The binder covers a surface near the N-terminus of its target, a RelE family toxin from a type II toxin-antitoxin system of Roseobacteraceae. The surface is made of a β-strand, the helix that follows it and one face of a second helix. The binder is a nanobody, numbered sequentially along its chain rather than by an antibody scheme.

The target sequence is MKFEILFRSAAMKQFQALSKTDQRLVAAKIDKLGEDASPAGSKKLKGHDSLWRIRSGSLRVVYLQPDSEGRIFILKIGNRGRIYRNL

The starting nanobody is QVQLVESGGGLVQAGGSLRLSCGASGTDAFIQHAGWYRQASGKQRELVASINFFGKTNYADSVKGRFTISRDNAKNTVYLQMNSLKPEDTAVYYCKARLTSDGSSSEYWGQGTQVTVSS

Backbone model:
Amino acid sequence: MKFEILFRSAAMKQFQALSKTDQRLVAAKIDKLGEDASPAGSKKLKGHDSLWRIRSGSLRVVYLQPDSEGRIFILKIGNRGRIYRNL
Amino acid sequence: QVQLVESGGGLVQAGGSLRLSCGASGTDAFIQHAGWYRQASGKQRELVASINFFGKTNYADSVKGRFTISRDNAKNTVYLQMNSLKPEDTAVYYCKARLTSDGSSSEYWGQGTQVTVSS
Repeated sequence: MKFEILFRSAAMKQFQALSKTDQRLVAAKIDKLGEDASPAGSKKLKGHDSLWRIRSGSLRVVYLQPDSEGRIFILKIGNRGRIYRNL
Repeated sequence: QVQLVESGGGLVQAGGSLRLSCGASGTDAFIQHAGWYRQASGKQRELVASINFFGKTNYADSVKGRFTISRDNAKNTVYLQMNSLKPEDTAVYYCKARLTSDGSSSEYWGQGTQVTVSS
């Protein structure tokens, strides 16, 4: 696996609050980041260094591109209307 | 300061059951992934069971069908339910976990808990 996936506390709590179905779908999308940090449908967030997002239905996963040690930190998981606050 | 603390070990007769627990102390960091390892006297430490953040599990062949690893994220705790215990399960059982907080993530070992299965 190219990259190690790590979670910030906020993302951990947000993931745990999702439905079981959404957890399964989001988990599959996050697992793919371990192989490709810029998959199809990903977007760099304007105005932020290294912040990107992927989608899972109406949900967004905000993450950092890999650091020098090959670690991808998952920062937030939530609906588009709120997920970009306090970045 | 940060510690993984195992509990639930002890002496049990063959065919019996024990439930091990592993929790984090001295920190708000959550357990991202964890595993149970065991080391019998004179042998190398071996992986028994593991669980990732999403709940995916793996087991050593010697314990499949008898042991179950689980987690309770609300309590920040990982468990090993050990059923149908055999004398060859006698060992010190160690928890190893990645503890993750904002800005840090490291792996820790617990101090171990003795499991002794008498015939």

All structures here are predicted, and the effect of each sequence change is inferred from the modelled interface rather than measured.

At the start, the nanobody's CDR1 rests F30 against target M12, while its Q32 lies over target L6 and F7 and hydrogen-bonds to the backbone of I5. From CDR2, F53 and F54 both meet target F7 and F15. From CDR3, R98 forms a salt bridge with target E4, and D102 hydrogen-bonds to the backbone of target S9. Each design is compared with its parent, the best sequence so far, and every replacement is in the nanobody.

The first design combines F54->I in CDR2 with T100->V in CDR3, and computed binding goes down. In the parent, F54 lies among target F7, F15, A27, I30 and D31, while T100 only grazes target F7. Isoleucine offers less surface than phenylalanine, and valine swaps threonine's hydroxyl for a methyl group. The variant cannot be placed reliably on the target, so there are no new contacts to read and neither replacement can be singled out. The parent stays.

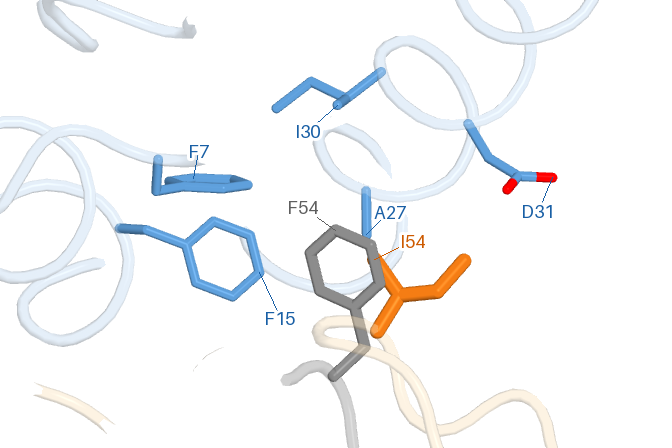
F54->I beside target F7, F15, A27, I30 and D31, with the old side chain in gray, the new one in orange and the target's residues in blue. Throughout, dashed lines are the polar contacts of just the one model drawn; a bond that most other predictions lack is treated as absent in the text.

With R98->M in CDR3, computed binding stays about level. The arginine pairs with target E4 and leans on L6, whereas the uncharged methionine only brushes them. The hydrogen bond from nanobody Q32 to the target I5 backbone also disappears. The salt bridge apparently adds little, perhaps because exposed charges are already well satisfied by water. The replacement is not kept.

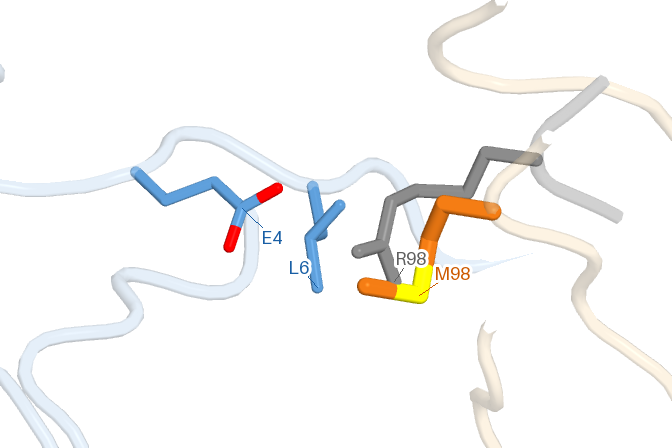
R98->M with target E4 and L6.

Next comes F30->I in CDR1, and computed binding goes up. Both side chains rest against target M12 in the first helix, so the contacts do not explain the gain. A compact, branched side chain may simply fit beside the methionine more easily than a ring does. This design becomes the parent.

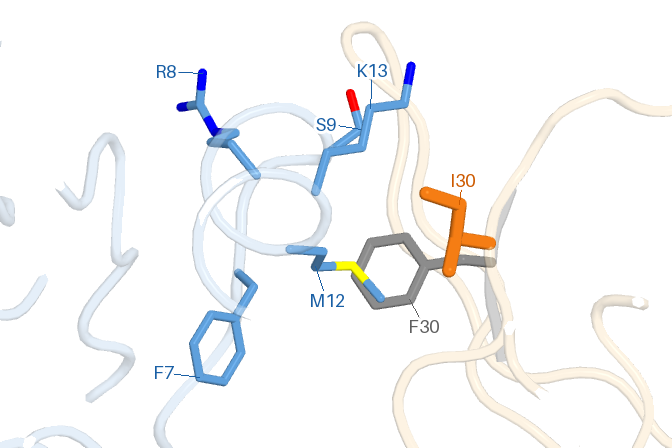
F30->I near target F7, R8, S9, M12 and K13.

Making N58->Y in CDR2 together with G103->D in CDR3 raises computed binding. Position 58 has no lasting contact with the target before or after. Glycine 103 has none either, but the aspartate hydrogen-bonds through its backbone to target R8. Nanobody S101 also gains a backbone-to-backbone hydrogen bond with target S9, K56 reaches target M1, and F54 trades target F15 for I5. Aspartate is less flexible than glycine and may settle CDR3 against the target, though the tyrosine could contribute indirectly. Both replacements are carried forward.

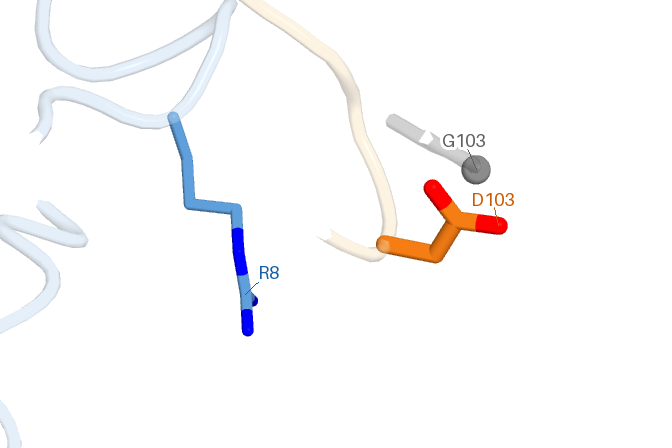
G103->D with target R8.

The following design carries Q32->E in CDR1 and S105->H in CDR3. Computed binding goes down sharply. In the parent, Q32 covers target L6 and F7 and now hydrogen-bonds to the F7 backbone, while S105 touches target L6. The variant has no dependable modelled position. Glutamate keeps glutamine's shape but cannot donate a hydrogen bond from its side chain, and it would put a charge against nonpolar residues. That is a plausible cause, but the bulkier histidine may share the blame. Neither is kept.

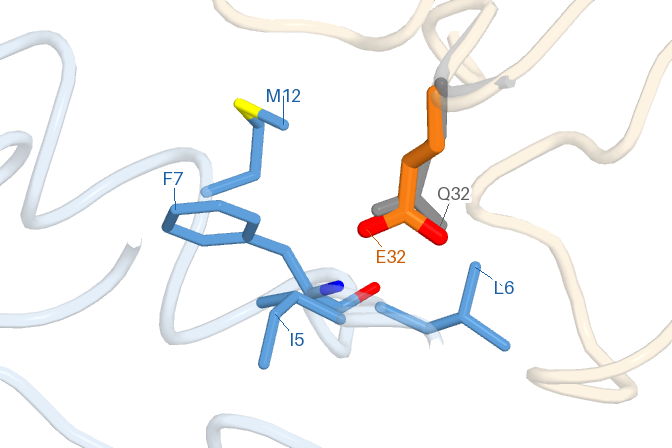
Q32->E laid onto the parent's pose, with target I5, L6, F7 and M12.

When S101->R and S105->F are made together in CDR3, computed binding goes down. The phenylalanine spreads over target L6, F7, R8 and F73, where the serine meets only L6. The arginine, however, finds no stable partner, and the backbone hydrogen bonds from nanobody positions 101 and 103 to target S9 and R8 are both lost. Nanobody F54 regains target F15 but leaves I5 and D31. The added nonpolar contact seems not to repay these disturbances, and the parent is retained.

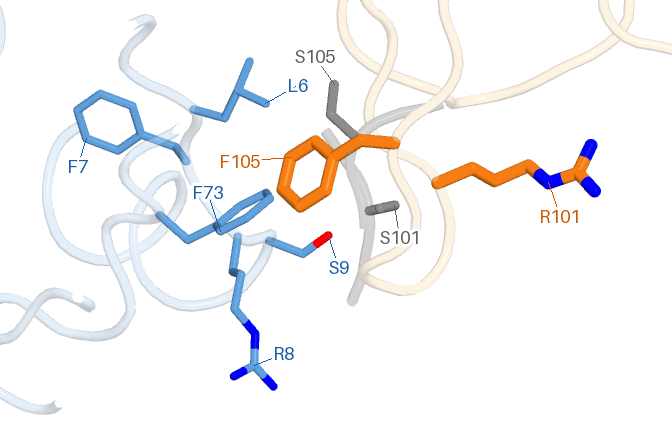
S105->F and S101->R with target L6, F7, R8, S9 and F73.

Two CDR2 replacements, N52->T and F54->I, send computed binding up by a large margin. N52 skims target M1 and D31, while the threonine makes no persistent contact. At position 54, isoleucine keeps target F7, A27 and D31, gives up I5 and I30, and picks up F15. Nanobody Q32 gains target M12, and both F53 and framework residue N73 gain target Q16. Meanwhile, nanobody K56 leaves target M1 and R98 loses its salt bridge with E4.

These shifts suggest that the nanobody sits more closely against the first helix. F54->I also appears in the first design, with a different partner, a different parent and the opposite result, so its effect cannot be separated from its context. The pair goes forward in the new parent.

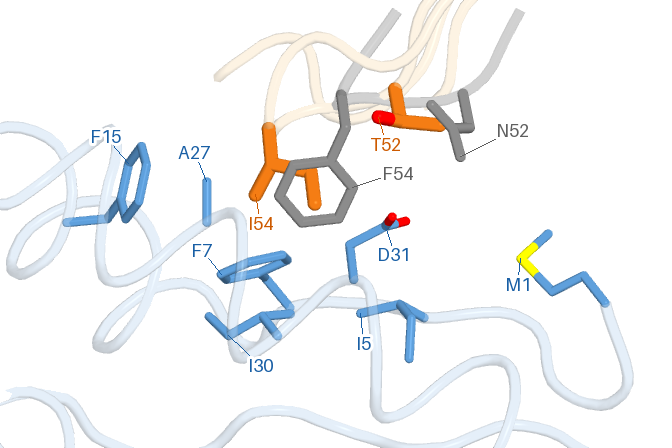
F54->I and N52->T among target M1, I5, F7, F15, A27, I30 and D31.

Computed binding goes down steeply with I54->T in CDR2 and T100->P in CDR3. Threonine 54 keeps target F7 and A27 and hydrogen-bonds to D31, but loses F15. Proline 100 keeps target M12 but loses S9. Nanobody D102 gives up its hydrogen bond to target S9 and its salt bridge with K13, and K56 loses a salt bridge with target D31, although R98 pairs with E4 again. A polar group in a largely nonpolar patch could be costly, and so could a proline that constrains CDR3. Both are discarded.

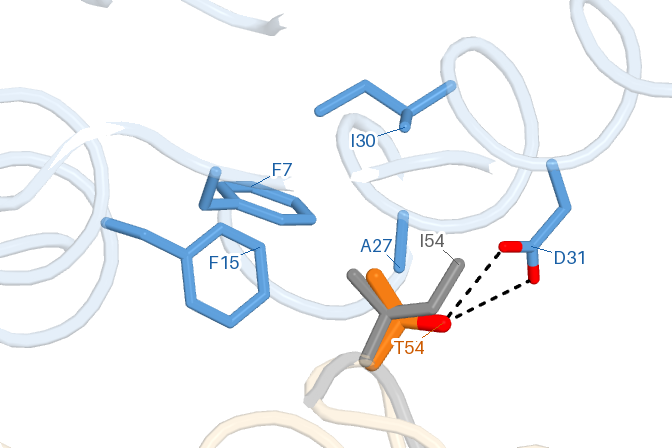
I54->T with target F7, F15, A27, I30 and D31.

The pairing of I30->L in CDR1 and I54->V in CDR2 leaves computed binding essentially unchanged. Leucine meets target M12 just as isoleucine does. Valine, one carbon shorter, holds on to target F7, F15 and A27 but no longer reaches D31. Elsewhere in the nanobody, K56 loses its salt bridge with target D31, R98 settles against target L6, and E107 comes near the like charge of target E4. Both sites appear to tolerate a similar aliphatic residue, at least in combination. The parent stays.

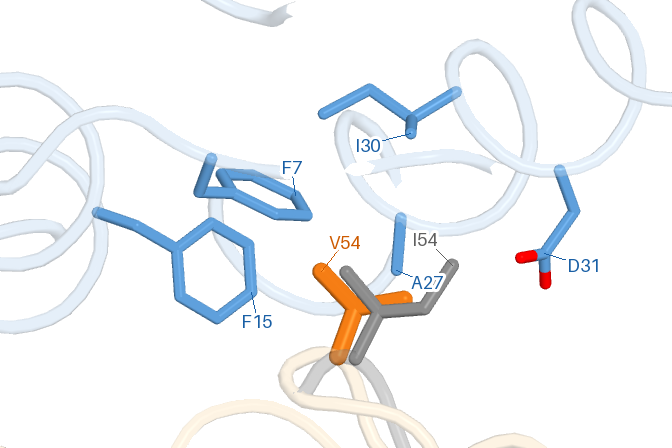
I54->V with target F7, F15, A27, I30 and D31.

Combining F53->S in CDR2 with R98->Y in CDR3 makes computed binding go down a long way. F53 bridges the target's strand and first helix, touching F7, M12, F15 and Q16. Serine keeps only F7 and adds a hydrogen bond to the target I5 backbone. Tyrosine 98 lies against target L6, which the arginine merely grazes.

The whole nanobody shifts. Its H33 gains a hydrogen bond to target E4, I54 gains target I30 and N73 gains M12, but Q32 loses M12 and I54 loses F15 and A27. Removing the central ring is the likelier cause, though it is not tested alone. This design is set aside.

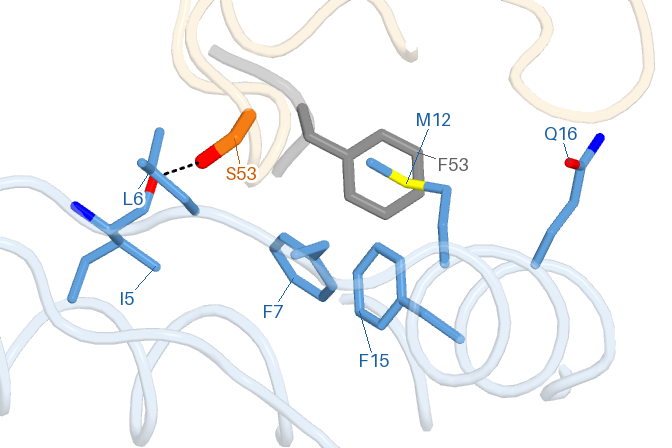
F53->S with target I5, L6, F7, M12, F15 and Q16.

D102->E in CDR3 moves computed binding neither clearly up nor down. The aspartate hydrogen-bonds to target S9 and forms a salt bridge with K13. Glutamate has the same charge on a longer arm, yet only brushes S9. These polar contacts therefore seem to contribute little, and the parent keeps its aspartate.

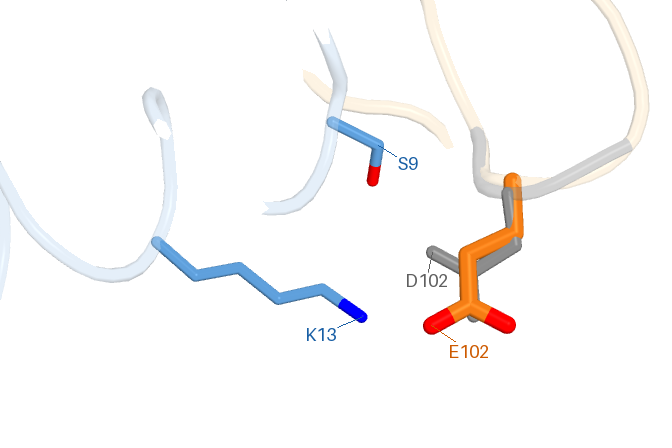
D102->E with target S9 and K13.

After I31->T in CDR1, computed binding goes down heavily. The isoleucine makes only glancing contact with target M12, and the threonine variant has no reliable placement, so the contacts cannot account for the loss. The isoleucine may support the shape of CDR1 from within, a job that a smaller, polar residue would do poorly. I31 is retained.

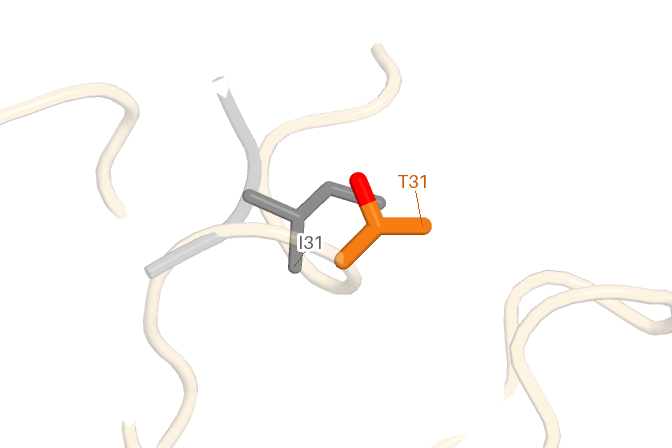
I31->T, with no target residue close enough to be drawn.

The neighbouring replacement, Q32->A, brings a large drop in computed binding. Glutamine lies across target L6, F7 and M12 and hydrogen-bonds to the F7 backbone. Alanine is left with a faint touch on M12. Because this replacement is made alone, it shows that the prediction depends on the glutamine side chain, probably for both its reach and its amide. That also fits the earlier result with glutamate. Q32 stays.

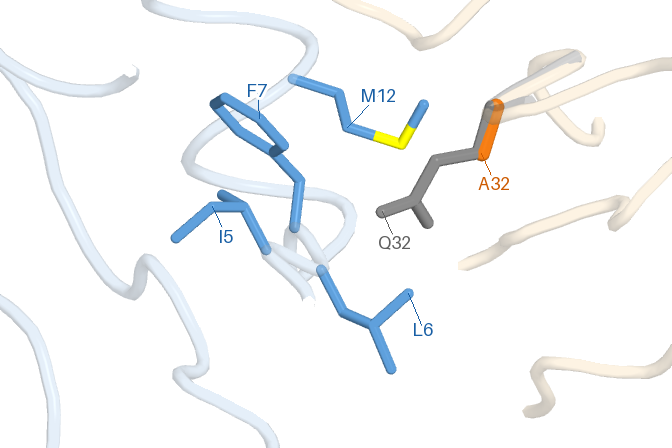
Q32->A with target I5, L6, F7 and M12.

With D102->S in CDR3, computed binding holds about steady. The salt bridge with target K13 is gone, while the serine hydrogen-bonds to target S9 through its backbone. Aspartate, glutamate and serine all fare similarly, which suggests that this position needs no negative charge. The parent is unchanged.

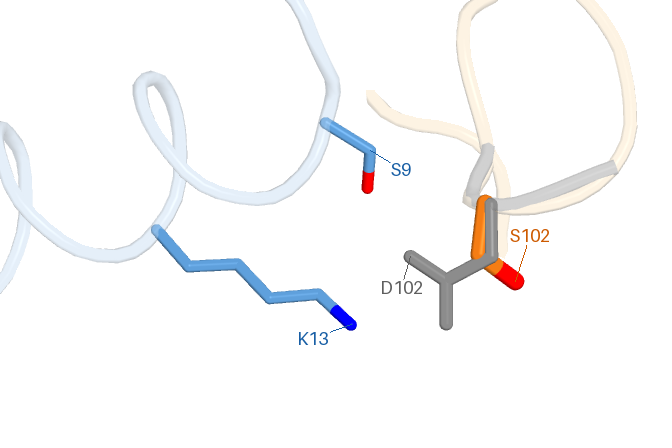
D102->S with target S9 and K13.

I54->W in CDR2 takes computed binding up. Isoleucine touches target F7, F15, A27 and D31. Tryptophan keeps the first three, extends to target M1, I5 and I30, and hydrogen-bonds to D31, while nanobody K56 loses its salt bridge with that aspartate. The indole appears well suited here, with a broad face for the nonpolar patch and an NH for its acidic rim. Threonine also bonds to D31 but covers far less, so the hydrogen bond alone is unlikely to be enough. This design becomes the parent.

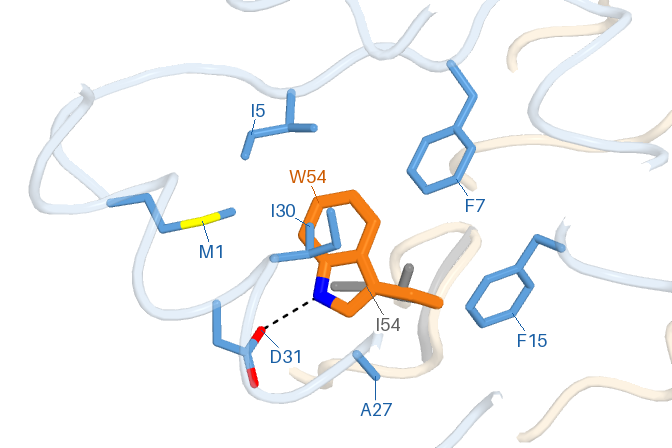
I54->W among target M1, I5, F7, F15, A27, I30 and D31.

For K56->F, also in CDR2, computed binding goes down markedly. The lysine only skirts target M1 and D31. The phenylalanine presses against D31, and nanobody W54 also closes in on that residue. Covering a carboxylate with nonpolar rings while removing a nearby positive charge may be unfavorable, even when the lysine forms no salt bridge. K56 is kept.

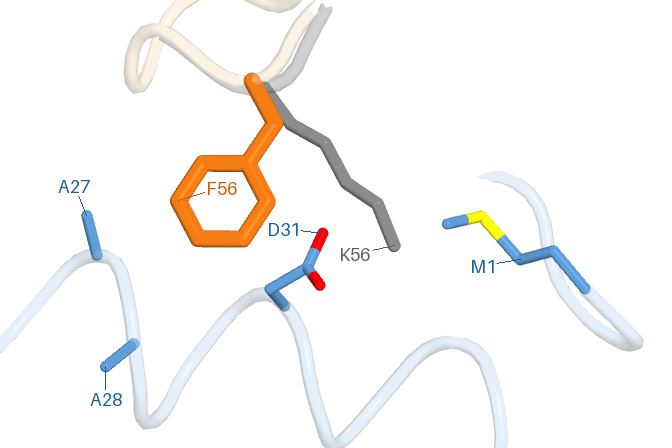
K56->F with target M1, A27, A28 and D31.

The best design overall is the one made by I54->W. It differs from the start by F30->I, N52->T, F54->W, N58->Y and G103->D. Its computed binding is far above the starting nanobody's, and its interface is predicted with confidence.

Its sequence is QVQLVESGGGLVQAGGSLRLSCGASGTDAIIQHAGWYRQASGKQRELVASITFWGKTYYADSVKGRFTISRDNAKNTVYLQMNSLKPEDTAVYYCKARLTSDDSSSEYWGQGTQVTVSS

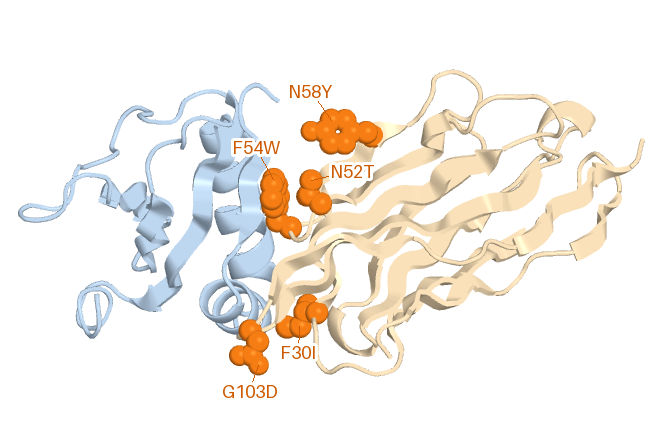
The whole final complex, with the target in pale blue, the nanobody in pale orange and the side chains that differ from the start as orange spheres.

The predictions favor a binder that covers the nonpolar surface around target F7, M12 and F15 while hydrogen-bonding to the backbone of the adjoining strand. In this nanobody, Q32 and H33 supply those hydrogen bonds, and the glutamine is hard to spare. Position 53 appears to need a large nonpolar side chain such as phenylalanine, and position 54 does best with tryptophan, which spans the patch out to target I30 and D31. An aliphatic residue suits position 30 against target M12, with isoleucine retained behind it at 31. Nanobody T100, D102 and N73 complete the contact along the first helix. T52, Y58 and D103 belong to favorable pairs, though none is tested alone.

The salt bridges to target E4 and K13 add little to computed binding, so positions 98 and 102 have some freedom. The predictions argue against shortening Q32, making position 31 polar, or replacing K56 with an aromatic ring beside target D31. With less certainty, because the replacements come in pairs, they also disfavor a negative charge at 32, small polar residues at 53 or 54, and CDR3 changes that pull the loop away from target R8 and S9.